# Reading a minibinder interface on a DUF6314 protein

The target is a DUF6314 domain-containing protein from Roseivivax, possibly just one domain of it. Its site is a surface of strands and adjoining loops, mixing aromatic, aliphatic and charged side chains.

Target sequence: MRANPSPRPSAGPPRHLFDFEGCWRFRRKILDRTLGQLSQGQGSVNLVRDGEGLIYDEEITLSLPGQKPITGTRRYLWTAHPRGVEIFFDDGRPFHLMDLSEPQPSDLHDCAPDRYQVIYDLADWPVWGAVWEVRGPRKDYRMDTLFVRAKGSE

Starting minibinder, 76 residues: MSEEKRVIAKITFEDGTVLENYNDGSILVKELAPERELTTSSIYDLFDLMFISPELEKAKVKLDKKSKKVKKEDEE

Here is the predicted structure of the unmutated complex.
Amino acid sequence: MRANPSPRPSAGPPRHLFDFEGCWRFRRKILDRTLGQLSQGQGSVNLVRDGEGLIYDEEITLSLPGQKPITGTRRYLWTAHPRGVEIFFDDGRPFHLMDLSEPQPSDLHDCAPDRYQVIYDLADWPVWGAVWEVRGPRKDYRMDTLFVRAKGSE
Amino acid sequence: MSEEKRVIAKITFEDGTVLENYNDGSILVKELAPERELTTSSIYDLFDLMFISPELEKAKVKLDKKSKKVKKEDEE
């Protein structure tokens, strides 16, 4: 049985920081081009209100080639910005901006000699994703993450 | 609010090895399994690859006294 297409045009891509609030599940693929290795993982993110912002709390289980899975956690701070969402490291240093006026927001975090480029894809909301491309003298990898809402998050 | 040191990222291996990254940028090898070898470069690469952590090149790796020595990168 075919489900209806998205029935609400006004419920399209996110317009505001708090459209991200809730629990997300994700799958992640990491291609390390220097080593020619593909790693895969999955996990969850809780985006939980903290004052006027959200705390991004990620848990991941990652499978490296030839190794038992490793687990990890990571925190970022998500804040409102006139153009969408500004993302900070947990210590308050700025990281990047997600411009919600675009269906594929992109940004560059330049930490010379390394460059970190991100492209988000918000067009199939509430399914969304991020692609990071990381290049430097000793780094050459791509990270793809696809997020879906976890059951009961709304 | 508090300026106390707090964990902002953590990696746990099935052999019991635990790496913690703190809000001051430092990384601690909290636990190190006897057979596991780590270098500062491999620690940075793992956090960067796993979480996109562009500021780790400025971090200093600190080894817990109970842990085996982390090999320094031998490049100069």

All structures here are computed, so every effect on binding is a prediction rather than a measurement. Mutations are always in the binder, and each mutant is built on and compared with the reference, the best design so far.

## Mutant 1

Q: Is Lys10Arg + Phe13Asp + Leu46Trp + Phe51Tyr predicted to bind the target more tightly than the starting design?

A: No; predicted binding is far weaker, and the mutant cannot be placed reliably. In the reference, Phe13 of the first strand and Leu46 of the first helix both touch the target's Ile70, while the loop residue Phe51 lies against target Ile60 and Gly72 through Arg74. Added charge or bulk could disturb these contacts, but no single cause is identifiable.

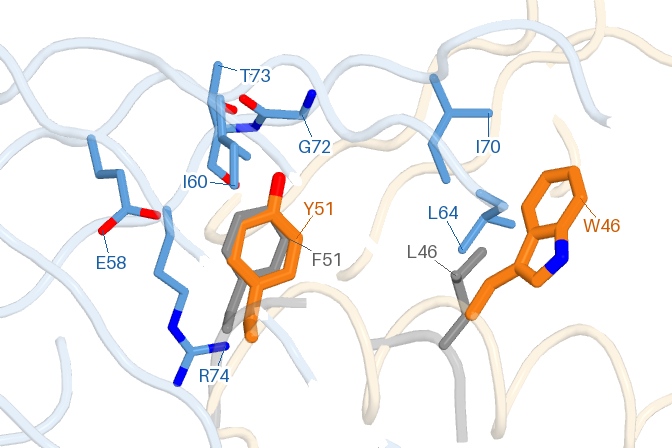
Phe51Tyr and Leu46Trp near target Ile60, Ile70 and Arg74, with old side chains gray, new ones orange and target residues blue. Only one of the repeated predictions is pictured each time, with dashes for its possible hydrogen bonds; the text follows the consensus of the predictions, so the two can differ.

## Mutant 2

Q: Is Ile8Arg + Ile52Asn + Glu57Lys a weaker or stronger partner in the model?

A: Apparently neither, so the reference stays. Arg8 forms a salt bridge with target Asp91 but approaches the positive Arg74 and Arg93. Asn52 trades isoleucine's contacts with the target's Tyr76 and Tyr116 for a hydrogen bond to Tyr141. Lys57 removes an acid near target Asp114 but forfeits a salt bridge to Lys139. Gains and losses may cancel.

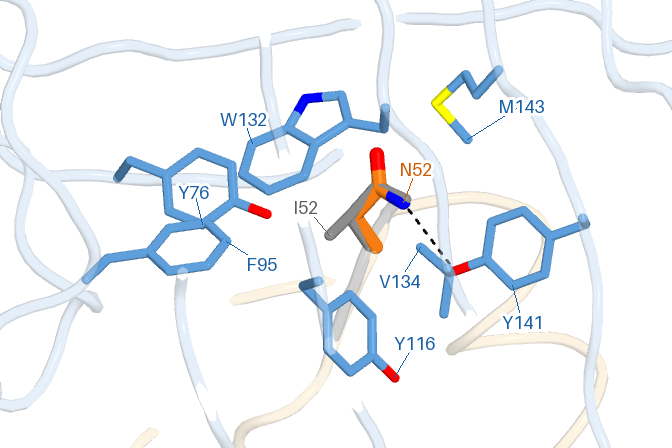
Ile52Asn among target Tyr116, Trp132, Tyr141 and Met143.

## Mutant 3

Q: For predicted binding, is Ile8Val + Gly25Lys + Ile52Pro an improvement or a regression?

A: An improvement, and it becomes the reference. Val8 preserves the backbone pairing with target Arg75. Pro52 leaves target Tyr141 but still nestles against Tyr116, Trp132 and Met143 and hydrogen bonds through its backbone to Tyr76. Lys25 merely adds a like charge near target Arg93. The contacts show no obvious gain, though proline may stiffen the loop in a useful shape.

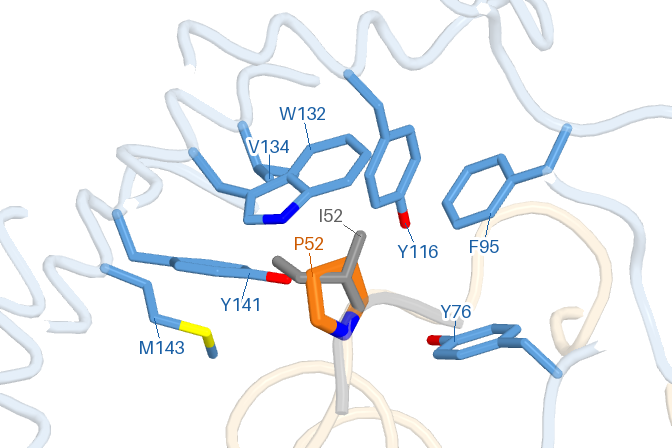
Ile52Pro with target Tyr76, Tyr116, Trp132 and Met143.

## Mutant 4

Q: Should we expect Val8Tyr + Ala9Pro + Ile11Trp + Phe51Arg to bind more tightly than the reference?

A: No; expected binding is much weaker, with no trustworthy bound arrangement. The reference's first strand pairs with the target's backbone at Thr71, Thr73 and Arg75. Proline could distort that strand, its bulky new neighbours could crowd it, and Arg51 would put a positive charge where phenylalanine meets target Arg74.

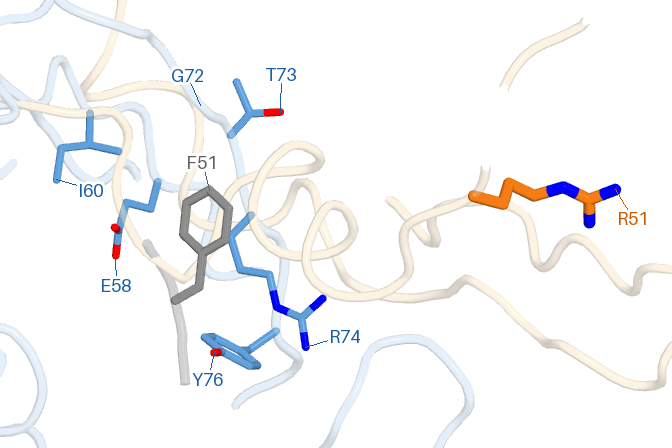
Phe51Arg laid onto the reference's pose, near target Glu58, Ile60 and Arg74.

## Mutant 5

Q: Does Ala9Ser + Lys10Arg + Glu14Met + Leu46Ile make a weaker or stronger predicted partner?

A: Far weaker, it appears, and its position on the target is uncertain. In the reference, Ala9, Glu14 and Leu46 touch target Arg74, Lys68 and Ile70, respectively, and Lys10 pairs with the target's Thr73 backbone. These mostly modest substitutions offer no clear explanation for so large a loss.

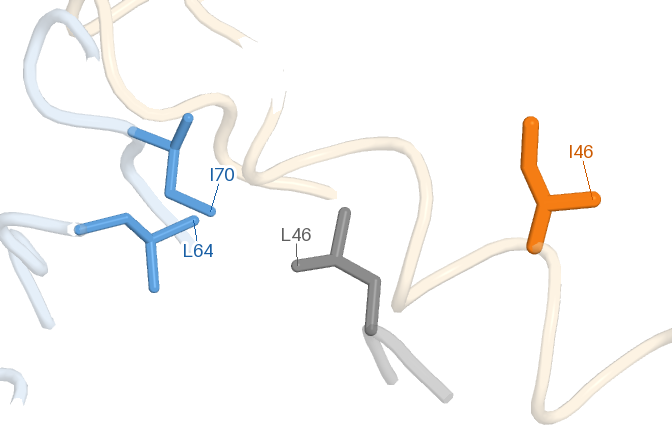
Leu46Ile laid onto the reference's pose, beside target Leu64 and Ile70.

## Mutant 6

Q: In modelled binding, is Glu31Asn + Leu49Phe + Glu57Lys a step forward or back?

A: A step forward, and all three mutations are carried on. In the helix, Leu49 touches target Ile30 and Tyr141; the larger Phe49 also reaches Asp32, Ser39, Leu62 and Leu64. Lys57 turns a like-charge encounter with target Asp114 into a salt bridge and hydrogen bonds to the backbone of Cys111 and Ala112. Position 31 makes no lasting contact. Fuller hydrophobic packing and better charge matching may both help, although Lys57 also appears in the neutral mutant 2.

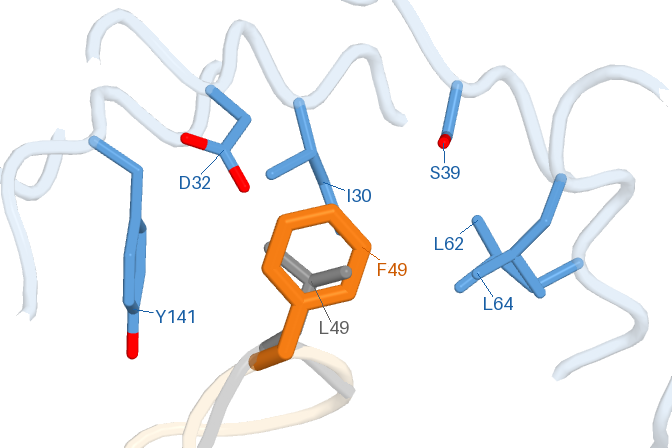
Leu49Phe among target Ile30, Leu62, Leu64 and Tyr141.

## Mutant 7

Q: Does the model have Ala33Ser + Glu35Asp + Leu46Met + Asp74Glu binding more tightly than the reference?

A: Yes, it does, making this the new reference. Binder positions 33, 35 and 74 stay clear of the target, and Met46 only grazes the target's Ile70, which leucine rests against. Elsewhere, binder Asp45 gains a salt bridge to target Lys139, while binder Asp48 loses its hydrogen bonds to target Tyr141. Any benefit seems indirect, and the contacts leave its source unclear.

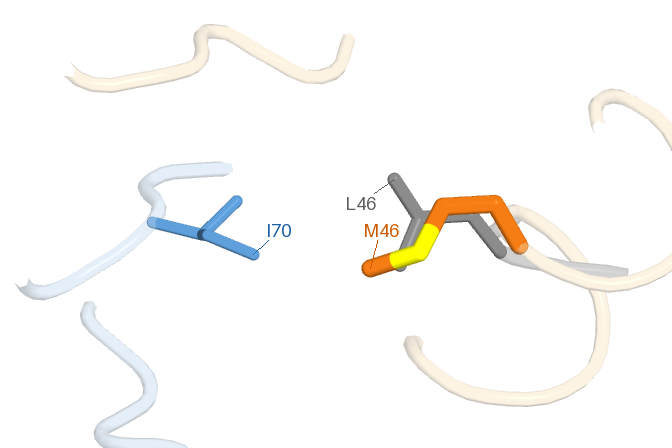
Leu46Met beside target Ile70.

## Mutant 8

Q: Is Arg6Glu + Pro52Ala + Pro54Ala expected to be a weaker or stronger partner?

A: Weaker, it appears. Position 6 swaps a salt bridge with target Asp90 for one with Arg75, keeping a like-charged neighbour either way. Ala52 loses the target's Phe95 and Tyr116 and the backbone bonds to Arg74 and Tyr76. Ala54 no longer reaches target Phe89, Phe95 or His109. The proline rings probably supply both rigidity and a surface for these aromatic residues.

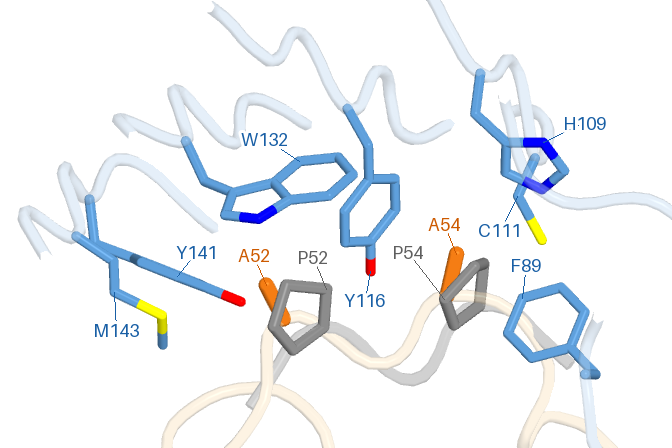
Pro52Ala and Pro54Ala near target Phe89, His109, Tyr116 and Trp132.

## Mutant 9

Q: Is Ala9His + Lys10Ala + Pro52Ser a predicted improvement or regression in binding?

A: A large regression. His9 still touches target Arg74, and Ala10 still pairs with Thr73. Ser52 hydrogen bonds to target Tyr141 but gives up Phe95, Trp132, Met143 and proline's backbone bonds. Poor filling of this pocket may contribute, though polarity alone is an inadequate explanation, since mutant 2 holds level with Asn52.

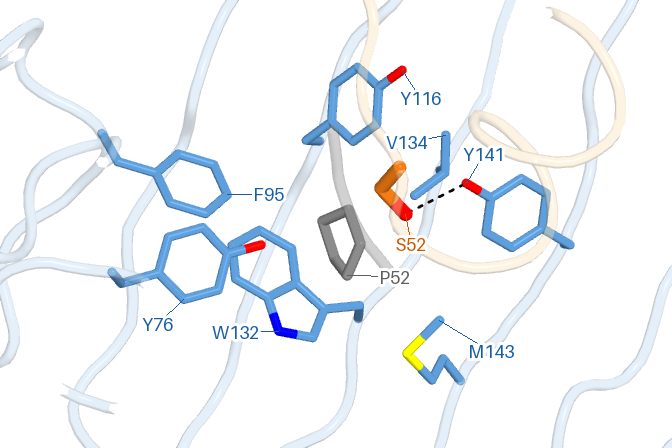
Pro52Ser among target Phe95, Tyr116, Trp132 and Tyr141.

## Mutant 10

Q: Is tighter binding predicted for Ile11Leu + Phe13Leu + Glu55Leu?

A: No; predicted binding is far weaker. The strand leucines make much the same contacts as their predecessors. In the loop, Leu55 still touches target Phe89 but cannot reproduce glutamate's salt bridge with Arg74. Losing that charge partner is a plausible cause, although the strand mutations could also affect the binder's fold.

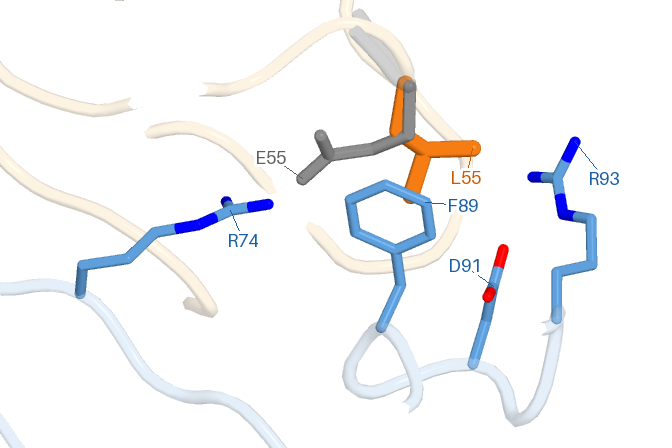
Glu55Leu near target Arg74, Phe89 and Arg93.

## Mutant 11

Q: Does Ala9Gly + Asp48Ser + Phe51Asn come out as a weaker or stronger partner in the model?

A: Much weaker, it appears. Gly9 hardly reaches target Arg74. Ser48 hydrogen bonds to target Tyr116 and Tyr141 but loses aspartate's salt bridge with Lys139. Asn51 hydrogen bonds to target Arg74 while abandoning Ile60, Gly72 and Thr73. New polar bonds seem poor compensation for lost packing and charge pairing.

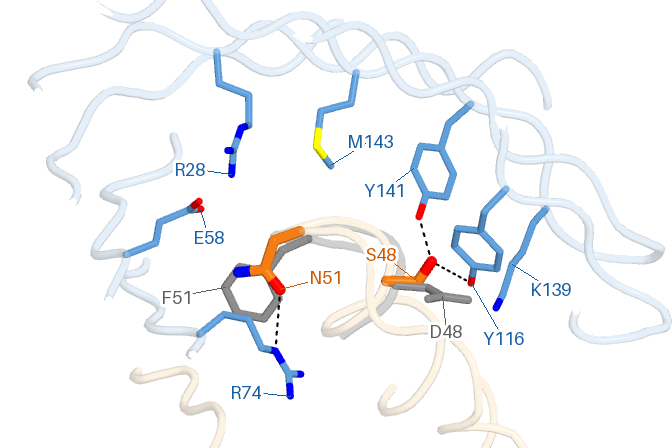
Phe51Asn and Asp48Ser with target Arg74, Tyr116, Lys139 and Tyr141.

## Mutant 12

Q: In terms of computed binding, is Ala9Gly + Lys10Arg + Phe51Leu an improvement or a regression?

A: A large regression. Arg10 keeps the pairing with target Thr73, while Gly9 again offers Arg74 little contact. Leu51 stays hydrophobic but shifts toward target Glu58 and Tyr76, leaving Ile60, Gly72 and Thr73. Phenylalanine's flat shape may matter, but Gly9, shared with mutant 11, could also be responsible.

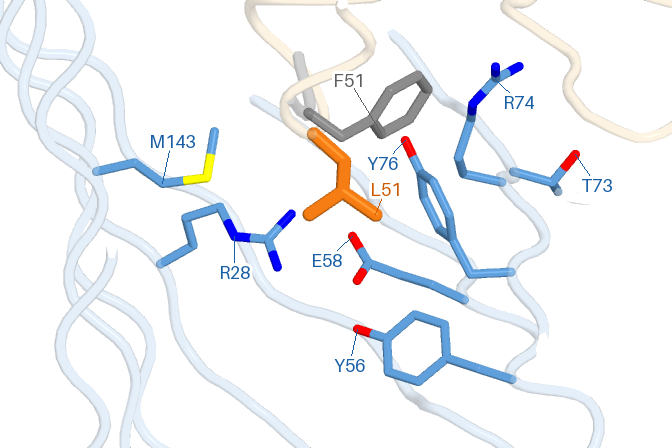
Phe51Leu near target Glu58, Arg74 and Tyr76.

## Mutant 13

Q: Would Lys10Gln + Phe49Leu + Glu55Gln be expected to bind more tightly than the reference?

A: No; expected binding is weaker. Gln10 maintains the strand pairing. Leu49 retains target Ile30 but loses Leu62, Leu64 and Tyr141, and Gln55 reduces the salt bridge with target Arg74 to a hydrogen bond. Both changes fit the interpretations of mutants 6 and 10, though neither is isolated.

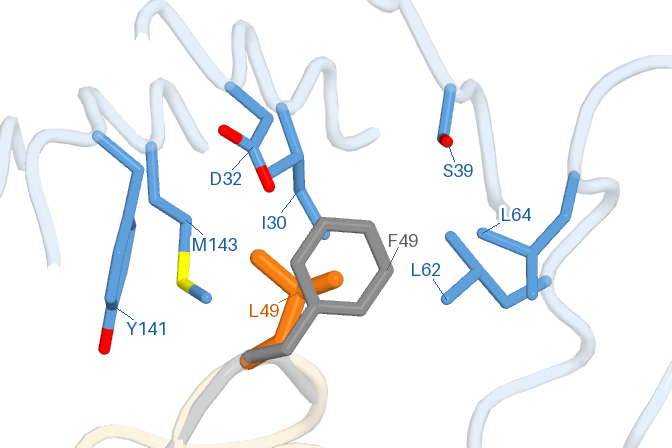
Phe49Leu among target Ile30, Leu62, Leu64 and Tyr141.

## Mutant 14

Q: Is Lys25Leu + Phe49Leu + Pro52Leu + Lys57Glu a weaker or stronger predicted partner?

A: Weaker, it appears. Leu25 removes a like charge near target Arg93, but Leu49 again misses Leu62 and Leu64. Leu52 occupies the pocket around target Trp132 without proline's backbone bonds, and Glu57 loses the hold on target Cys111 and Asp114. These losses probably outweigh any relief of repulsion.

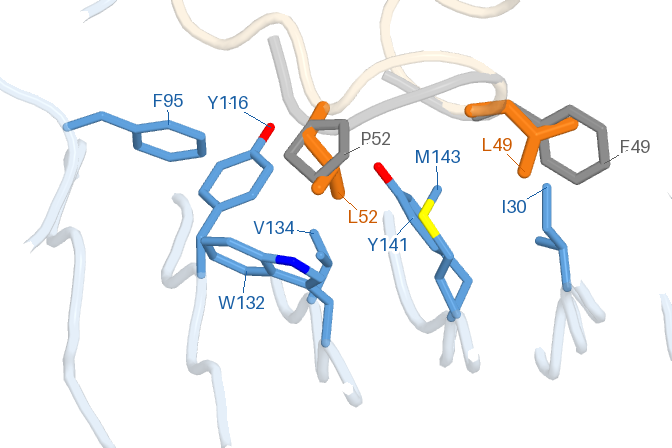
Pro52Leu and Phe49Leu near target Ile30, Tyr116, Trp132 and Tyr141.

## Mutant 15

Q: Does Val8Glu + Lys10Tyr + Thr12Tyr + Asp45Trp improve or worsen modelled binding?

A: It worsens it. The strand pairing survives, Tyr12 adds contact with target Thr71, and Glu8 gains a salt bridge to target Arg74, though beside the acidic Asp90. Trp45 only brushes target Asp32, forfeiting aspartate's salt bridges with Arg138 and Lys139. That loss may outweigh the additions along the strand.

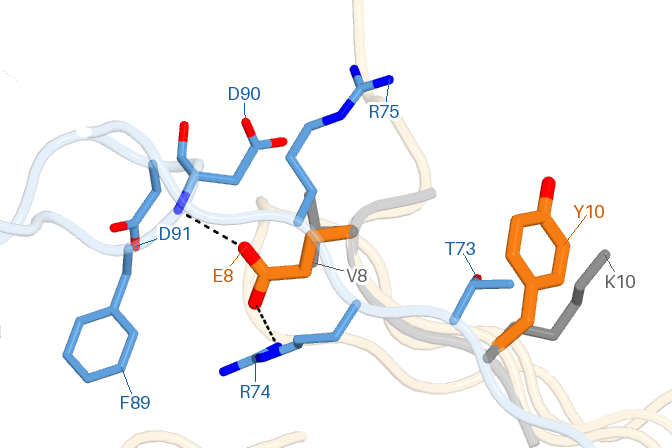
Val8Glu and Lys10Tyr beside target Thr73, Arg74, Arg75 and Asp90.

## Mutant 16

Q: Is Glu3Lys + Phe51Tyr + Pro52Arg + Lys57Pro predicted to bind more tightly than the reference?

A: No; predicted binding is far weaker. Position 3 makes no lasting contact. Tyr51 hydrogen bonds to the backbone of target Gly72 and Thr73 but leaves Ile60. Arg52 brings a positive charge near target Arg28 and lacks proline's backbone bonds, while Pro57 loses the salt bridge to target Asp114. Poorer fit and charge matching probably act together.

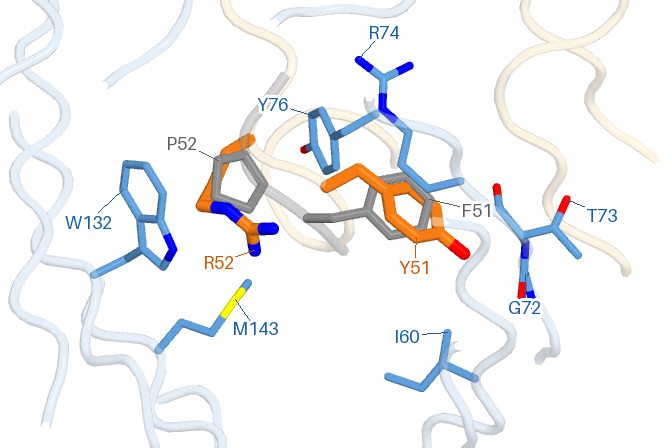
Pro52Arg and Phe51Tyr with target Ile60, Arg74, Tyr76 and Trp132.

## What the target wants

The best design is mutant 7, which also carries the mutations of mutants 3 and 6. It is predicted to bind far better than the start, with a confidently modelled interface.

Final sequence: MSEEKRVVAKITFEDGTVLENYNDKSILVKNLSPDRELTTSSIYDMFDFMFPSPELKKAKVKLDKKSKKVKKEEEE

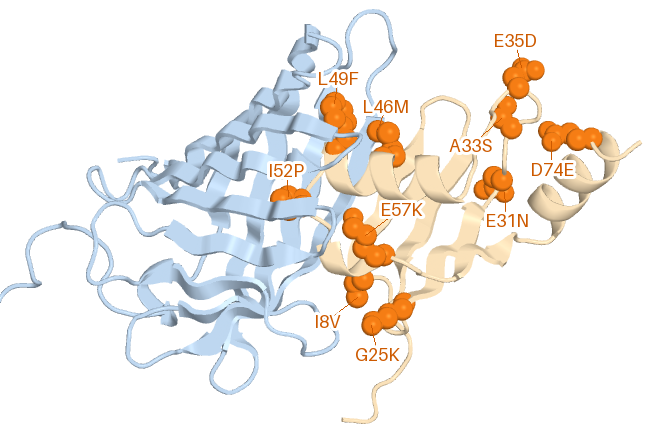
The final complex, with the target pale blue, the binder pale orange and side chains that differ from the start as orange spheres.

Because mutations always arrive in groups, each preference is an inference. The predictions favor a binder strand whose positions 8, 10 and 12 pair with the backbone of target Arg75, Thr73 and Thr71. Every mutant replacing the binder's Ala9 or Lys10 fares worse, even when that pairing survives.

They also favor shaped nonpolar side chains in the binder's helix and following loop: Phe49 against target Ile30, Leu62, Leu64 and Tyr141; Phe51 against target Ile60 and Gly72 through Arg74; and Pro52 and Pro54 among the target's aromatic residues around Phe95 and Tyr116. Around these belong complementary charges, with binder Asp45 and Asp48 facing target Lys139, binder Glu55 facing target Arg74, and binder Lys57 facing target Asp114.

The predictions argue against replacing the binder's Phe51, even with tyrosine or leucine, shrinking Phe49, removing the loop prolines, or giving up those salt bridges for neutral contacts.